A nanobody against aspartate/glutamate leucyltransferase

The nanobody covered a mixed surface on an aspartate/glutamate leucyltransferase from Gammaproteobacteria: strands rich in aromatic side chains, the loops around them, and an acidic loop and helix alongside. All structures and binding outcomes described here were computed, and none was measured.

Target sequence: MANPCAEGRALSHLESIQFFQSPAHACSYLEGRQATTVFADPERQISTEEYSTLSGLGFRRSGPYVYKPYCQTCQACVPTRVPVRDFFEGRRHRRIRRLNADLSMQITPPRDNETLWLLYQRYIRARHADGDMYPPSREQFSDFLVVGRPEARFIEFSLDERLIAVAVVDWLSDSLSAIYTFFDPSESKRSLGTFAILELISRAKHLGLSFVYLGYWIEQSPKMNYKGDFLPQERLGPSGWQRYPIPPLR

Starting nanobody sequence: DVQLVESGGGLVNPGGSLRLSCAASGRTSSIRAMGWFRQAPGKEREFVVAIKWSGRTDDAVSLEGRFTISRDNAKNTVYLQINSLRPEDTAVYYCASEKLLPPGLLLLPRGYDYWGQGTLVTVSS

Residues are numbered sequentially along each chain, without an antibody numbering scheme. At the start, the binder's CDR3 lay across target F39, Y65 and Y67, CDR2 met target D132, and CDR1 reached target E139 and Q140. Each mutant was made from the best design so far, called the baseline, and compared with it.

The first mutant, S to A at position 30, was computed to leave binding about unaltered. In CDR1, both side chains rested against target E139, so the hydroxyl seemed dispensable. Binder R56 also gained a salt bridge to target D132, without clear benefit. The baseline kept serine.

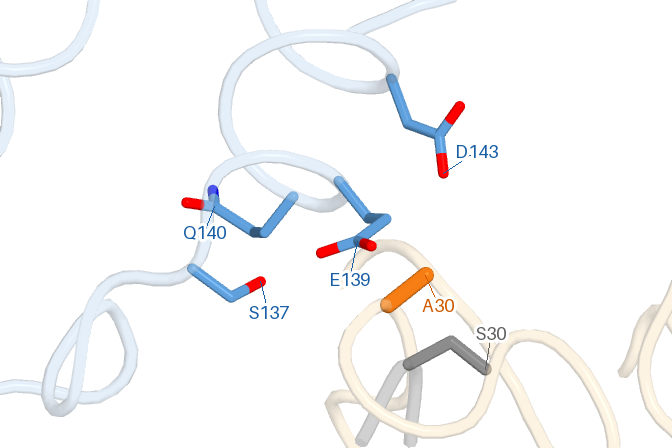
S to A at position 30 near target S137, E139, Q140 and D143, with the old side chain gray, the new one orange and target residues blue. Here and below, any dashes link polar atoms that lie close in one sampled model; a bond that most other predictions lack is treated as absent in the text.

The mutant with R to G at position 110 was expected to bind less tightly than the baseline. This CDR3 arginine had lain against target F20 and P42, whereas the glycine mutant could not be placed reliably. Removing the side chain probably cost that packing and may have loosened the loop. Arginine stayed.

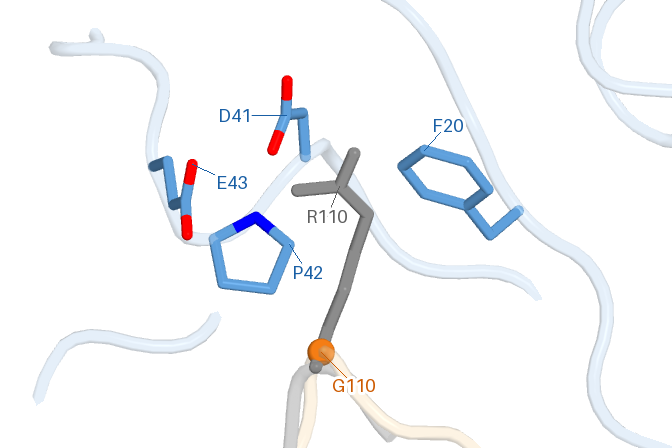
R to G at position 110, with target F20, D41, P42 and E43.

Predicted affinity following P to I at position 102 turned out higher. In CDR3, proline had touched target F39 and Y65, while isoleucine met S62, Y65 and Y67. A branched hydrocarbon plausibly fitted the tyrosine rings better. Binder P103 also gained a backbone hydrogen bond to target T37, and binder R56 a salt bridge to target D132. This mutant became the baseline.

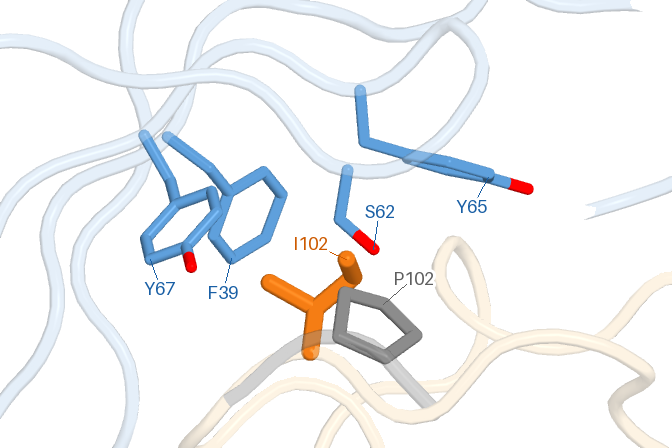
P to I at position 102, with target F39, S62, Y65 and Y67.

Against that baseline, R to I at position 110 kept modelled affinity about level. Arginine here touched target F20 and formed a salt bridge with D41. Isoleucine gave up the charge pair but nestled against F20, F39 and P42. Together with the glycine result, this suggested that nonpolar bulk could substitute for the charge. The mutation was not adopted.

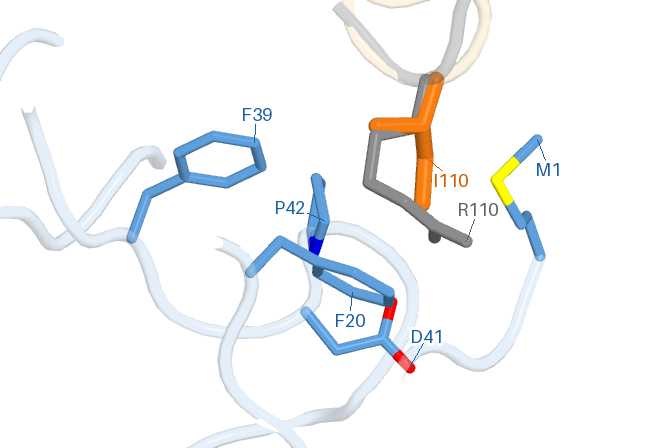
R to I at position 110, with target F20, F39, D41 and P42.

I to V at position 102 with G to Q at position 104 was predicted to be detrimental to binding. Valine retained the target tyrosines but traded S62 for F39. Also in CDR3, glutamine pressed against target H25, T37 and F39, where glycine had only grazed the surface. Binder L100 lost target Y65 and D143, and backbone hydrogen bonds were rearranged elsewhere. The loop may have shifted, but neither mutation could be blamed alone, and both were dropped.

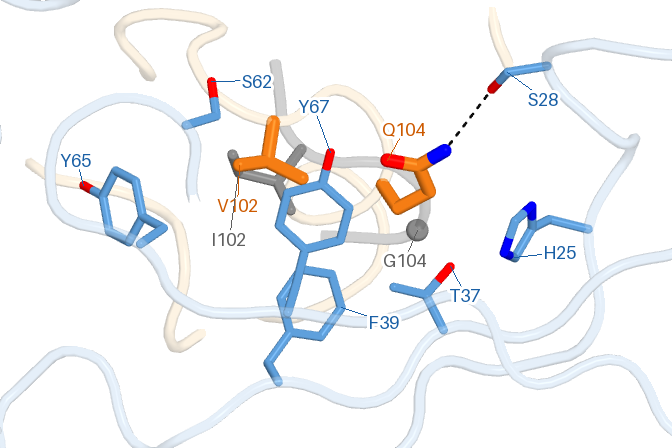
I to V at position 102 and G to Q at position 104, with target H25, T37, F39, S62, Y65 and Y67.

For G to E at position 104 alone, the computed result was much weaker binding. Glycine had sat lightly beside target S22, H25 and T37, and the glutamate mutant yielded no trustworthy arrangement. Contacts therefore could not explain the loss, though crowding, a buried charge or a backbone needing glycine were all plausible. Glycine remained.

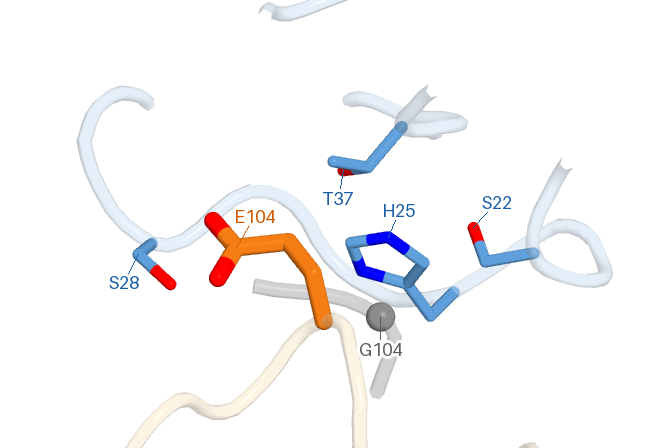
G to E at position 104, with target S22, H25, S28 and T37.

The mutant with S to Y at position 29 and L to R at position 100 was expected to bind less tightly. In CDR1, S29 had hydrogen-bonded to target E139 and, through its backbone, to S137, whereas tyrosine merely brushed S137 and Q140. In CDR3, L100 had sat against target Y65, D143 and F144. Arginine touched P64 and Y65 and bonded to the D143 backbone, but left F144. Lost hydrogen bonds or poorer hydrophobic packing could each have been responsible. Neither mutation was kept.

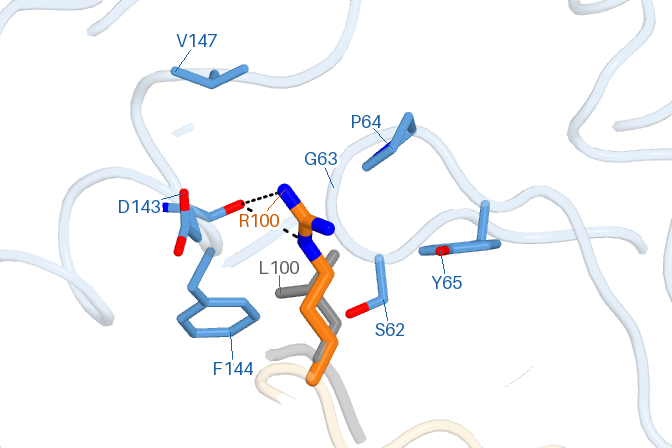
L to R at position 100, with target P64, Y65, D143 and F144.

Predicted affinity following K to E at position 52 and R to P at position 56 fell sharply. Both CDR2 residues had formed salt bridges with target D132. Glutamate found no lasting partner, proline just leaned on target A129 and D130, and binder S54 lost its hydrogen bond to D132. Replacing two positive side chains and adding a negative one probably suited this acidic loop poorly, though the separate effects were unresolved. The pair was discarded.

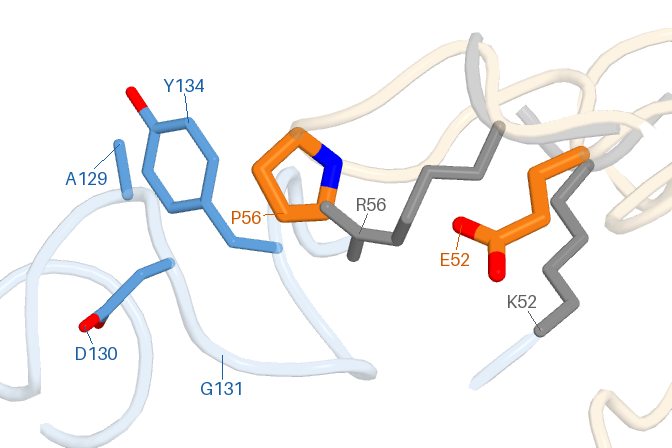
K to E at position 52 and R to P at position 56, with the old binder overlaid on the new pose beside target A129, D130, G131 and Y134.

Relative to the baseline, W to F at position 53 held modelled affinity about steady. Either CDR2 ring lay against target P135, so the smaller aromatic appeared sufficient. Tryptophan was retained.

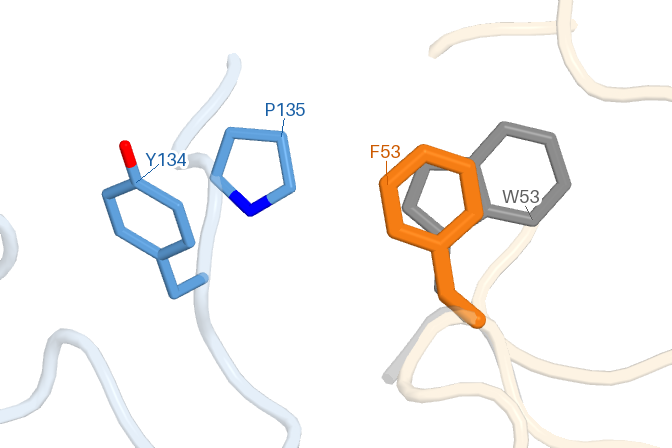
W to F at position 53, with target Y134 and P135.

L to T at position 108 was predicted to be roughly neutral for binding. This CDR3 leucine had touched target S22, P23 and F39, and threonine kept only F39. The other contacts apparently contributed little. The baseline did not change.

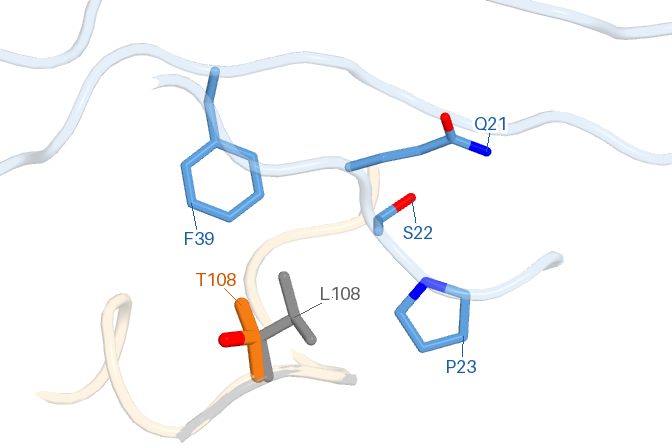
L to T at position 108, with target Q21, S22, P23 and F39.

The calculation for I to E at position 102 gave far weaker binding. Glutamate touched target F39 and Y67 but lost S62 and Y65, and binder P103 lost its hold on target T37 and Y67. A carboxylate is costly to strip of water and likely fitted badly among aromatic rings. Isoleucine stayed.

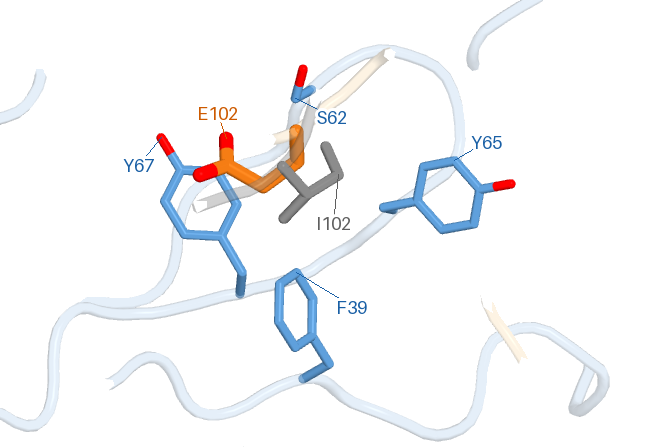
I to E at position 102, with target F39, S62, Y65 and Y67.

The mutant with L to I at position 100 was expected to bind more tightly. Isoleucine preserved the contacts with target Y65, D143 and F144 and added S62. The gain came although binder K99 lost its salt bridge to target D143 and binder L107 left target H25. Branching nearer the backbone may have given a closer fit. This became the baseline.

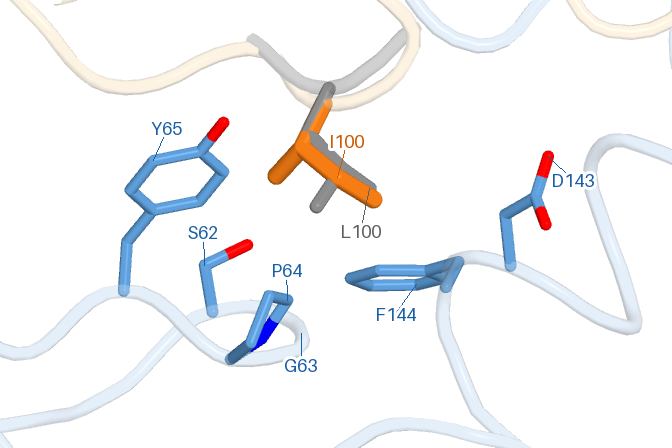
L to I at position 100, with target S62, Y65, D143 and F144.

Predicted affinity following S to R at position 29 and L to F at position 105 rose. Arginine kept the backbone hydrogen bond to target S137 and added a salt bridge to E139. In CDR3, phenylalanine covered target F39 and Y65, as leucine had, and also reached P42. Charge pairing and broader nonpolar contact both looked helpful, but their shares were unknown. Both entered the baseline.

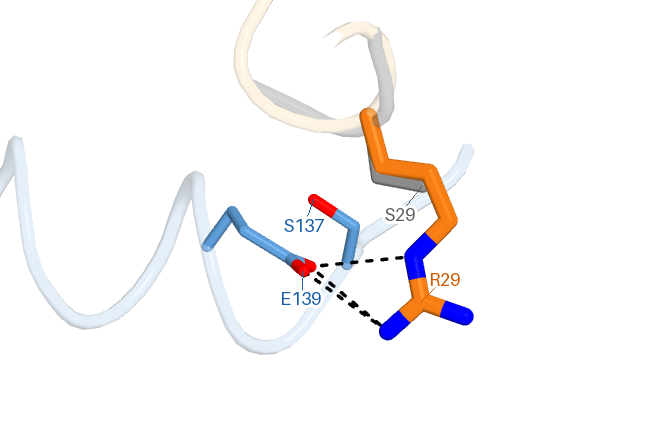
S to R at position 29, with target S137 and E139.

Against the updated baseline, G to F at position 104 with F to L at position 105 greatly lowered modelled affinity. F104 met target T37, F39, Y65 and Y67, while L105 gave up P42. In CDR1, binder R27 lost target E139 and D143, and R29 lost its bond to target S137. Since leucine had served in earlier baselines, displacement by the new ring was the likelier cause, though this was not isolated. Both were rejected.

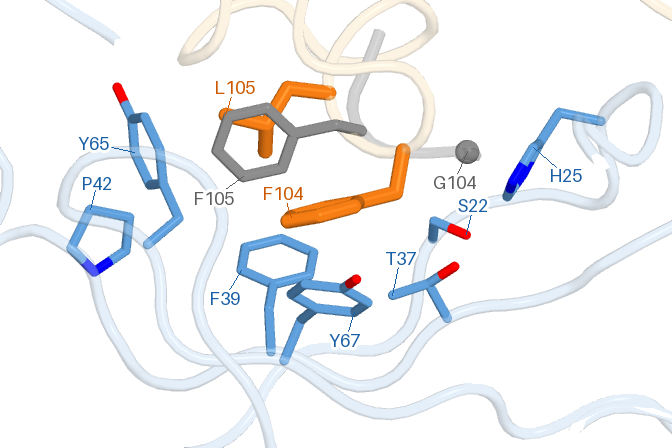
G to F at position 104 and F to L at position 105, with target T37, F39, P42, Y65 and Y67.

I to H at position 102 was predicted to be strongly detrimental to binding. Histidine touched target T37, F39 and Y67 but, like glutamate, abandoned S62 and Y65. Its flat, polar ring probably could not fill the space as isoleucine had. It was not carried forward.

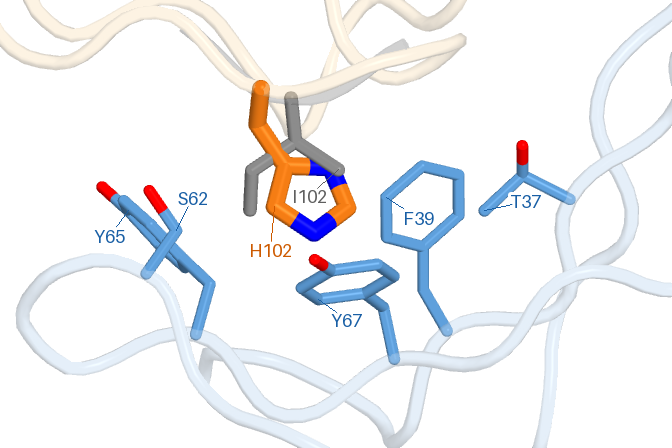
I to H at position 102, with target F39, S62, Y65 and Y67.

The best design overall carried R29, I100, I102 and F105. It was predicted to bind far better than the start, with a confidently modelled interface.

Final nanobody sequence: DVQLVESGGGLVNPGGSLRLSCAASGRTRSIRAMGWFRQAPGKEREFVVAIKWSGRTDDAVSLEGRFTISRDNAKNTVYLQINSLRPEDTAVYYCASEKILIPGFLLLPRGYDYWGQGTLVTVSS

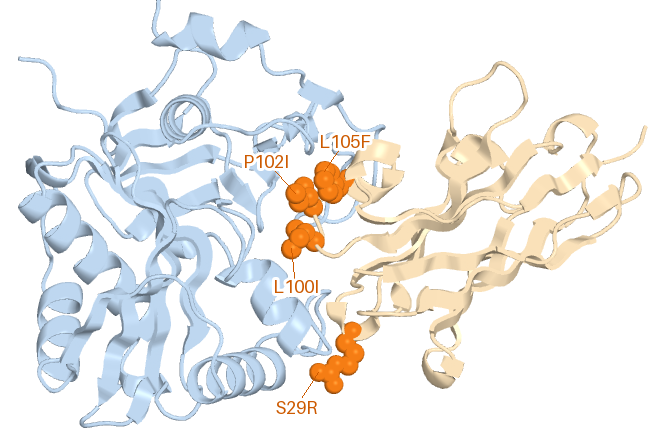
The final complex, with the target pale blue, the binder pale orange and side chains that differ from the start as orange spheres.

For this target, the predictions favored hydrophobic CDR3 side chains over the aromatic patch: isoleucine at binder positions 100 and 102, against target S62 and Y65, and, with less certainty, phenylalanine at 105, against target F39 and P42. Around the acidic region they favored positive partners, with binder K52 and R56 at target D132 and binder R29 at target E139, although these were only changed in paired mutations. Binder position 110 accepted arginine or isoleucine against target F20, and positions 30, 53 and 108 tolerated the smaller residues tried. The predictions argued against glutamate or histidine at 102, glycine at 110, and stripping positive charge from CDR2. Position 104 was best left as glycine, since every mutant with a side chain there was computed to bind more weakly.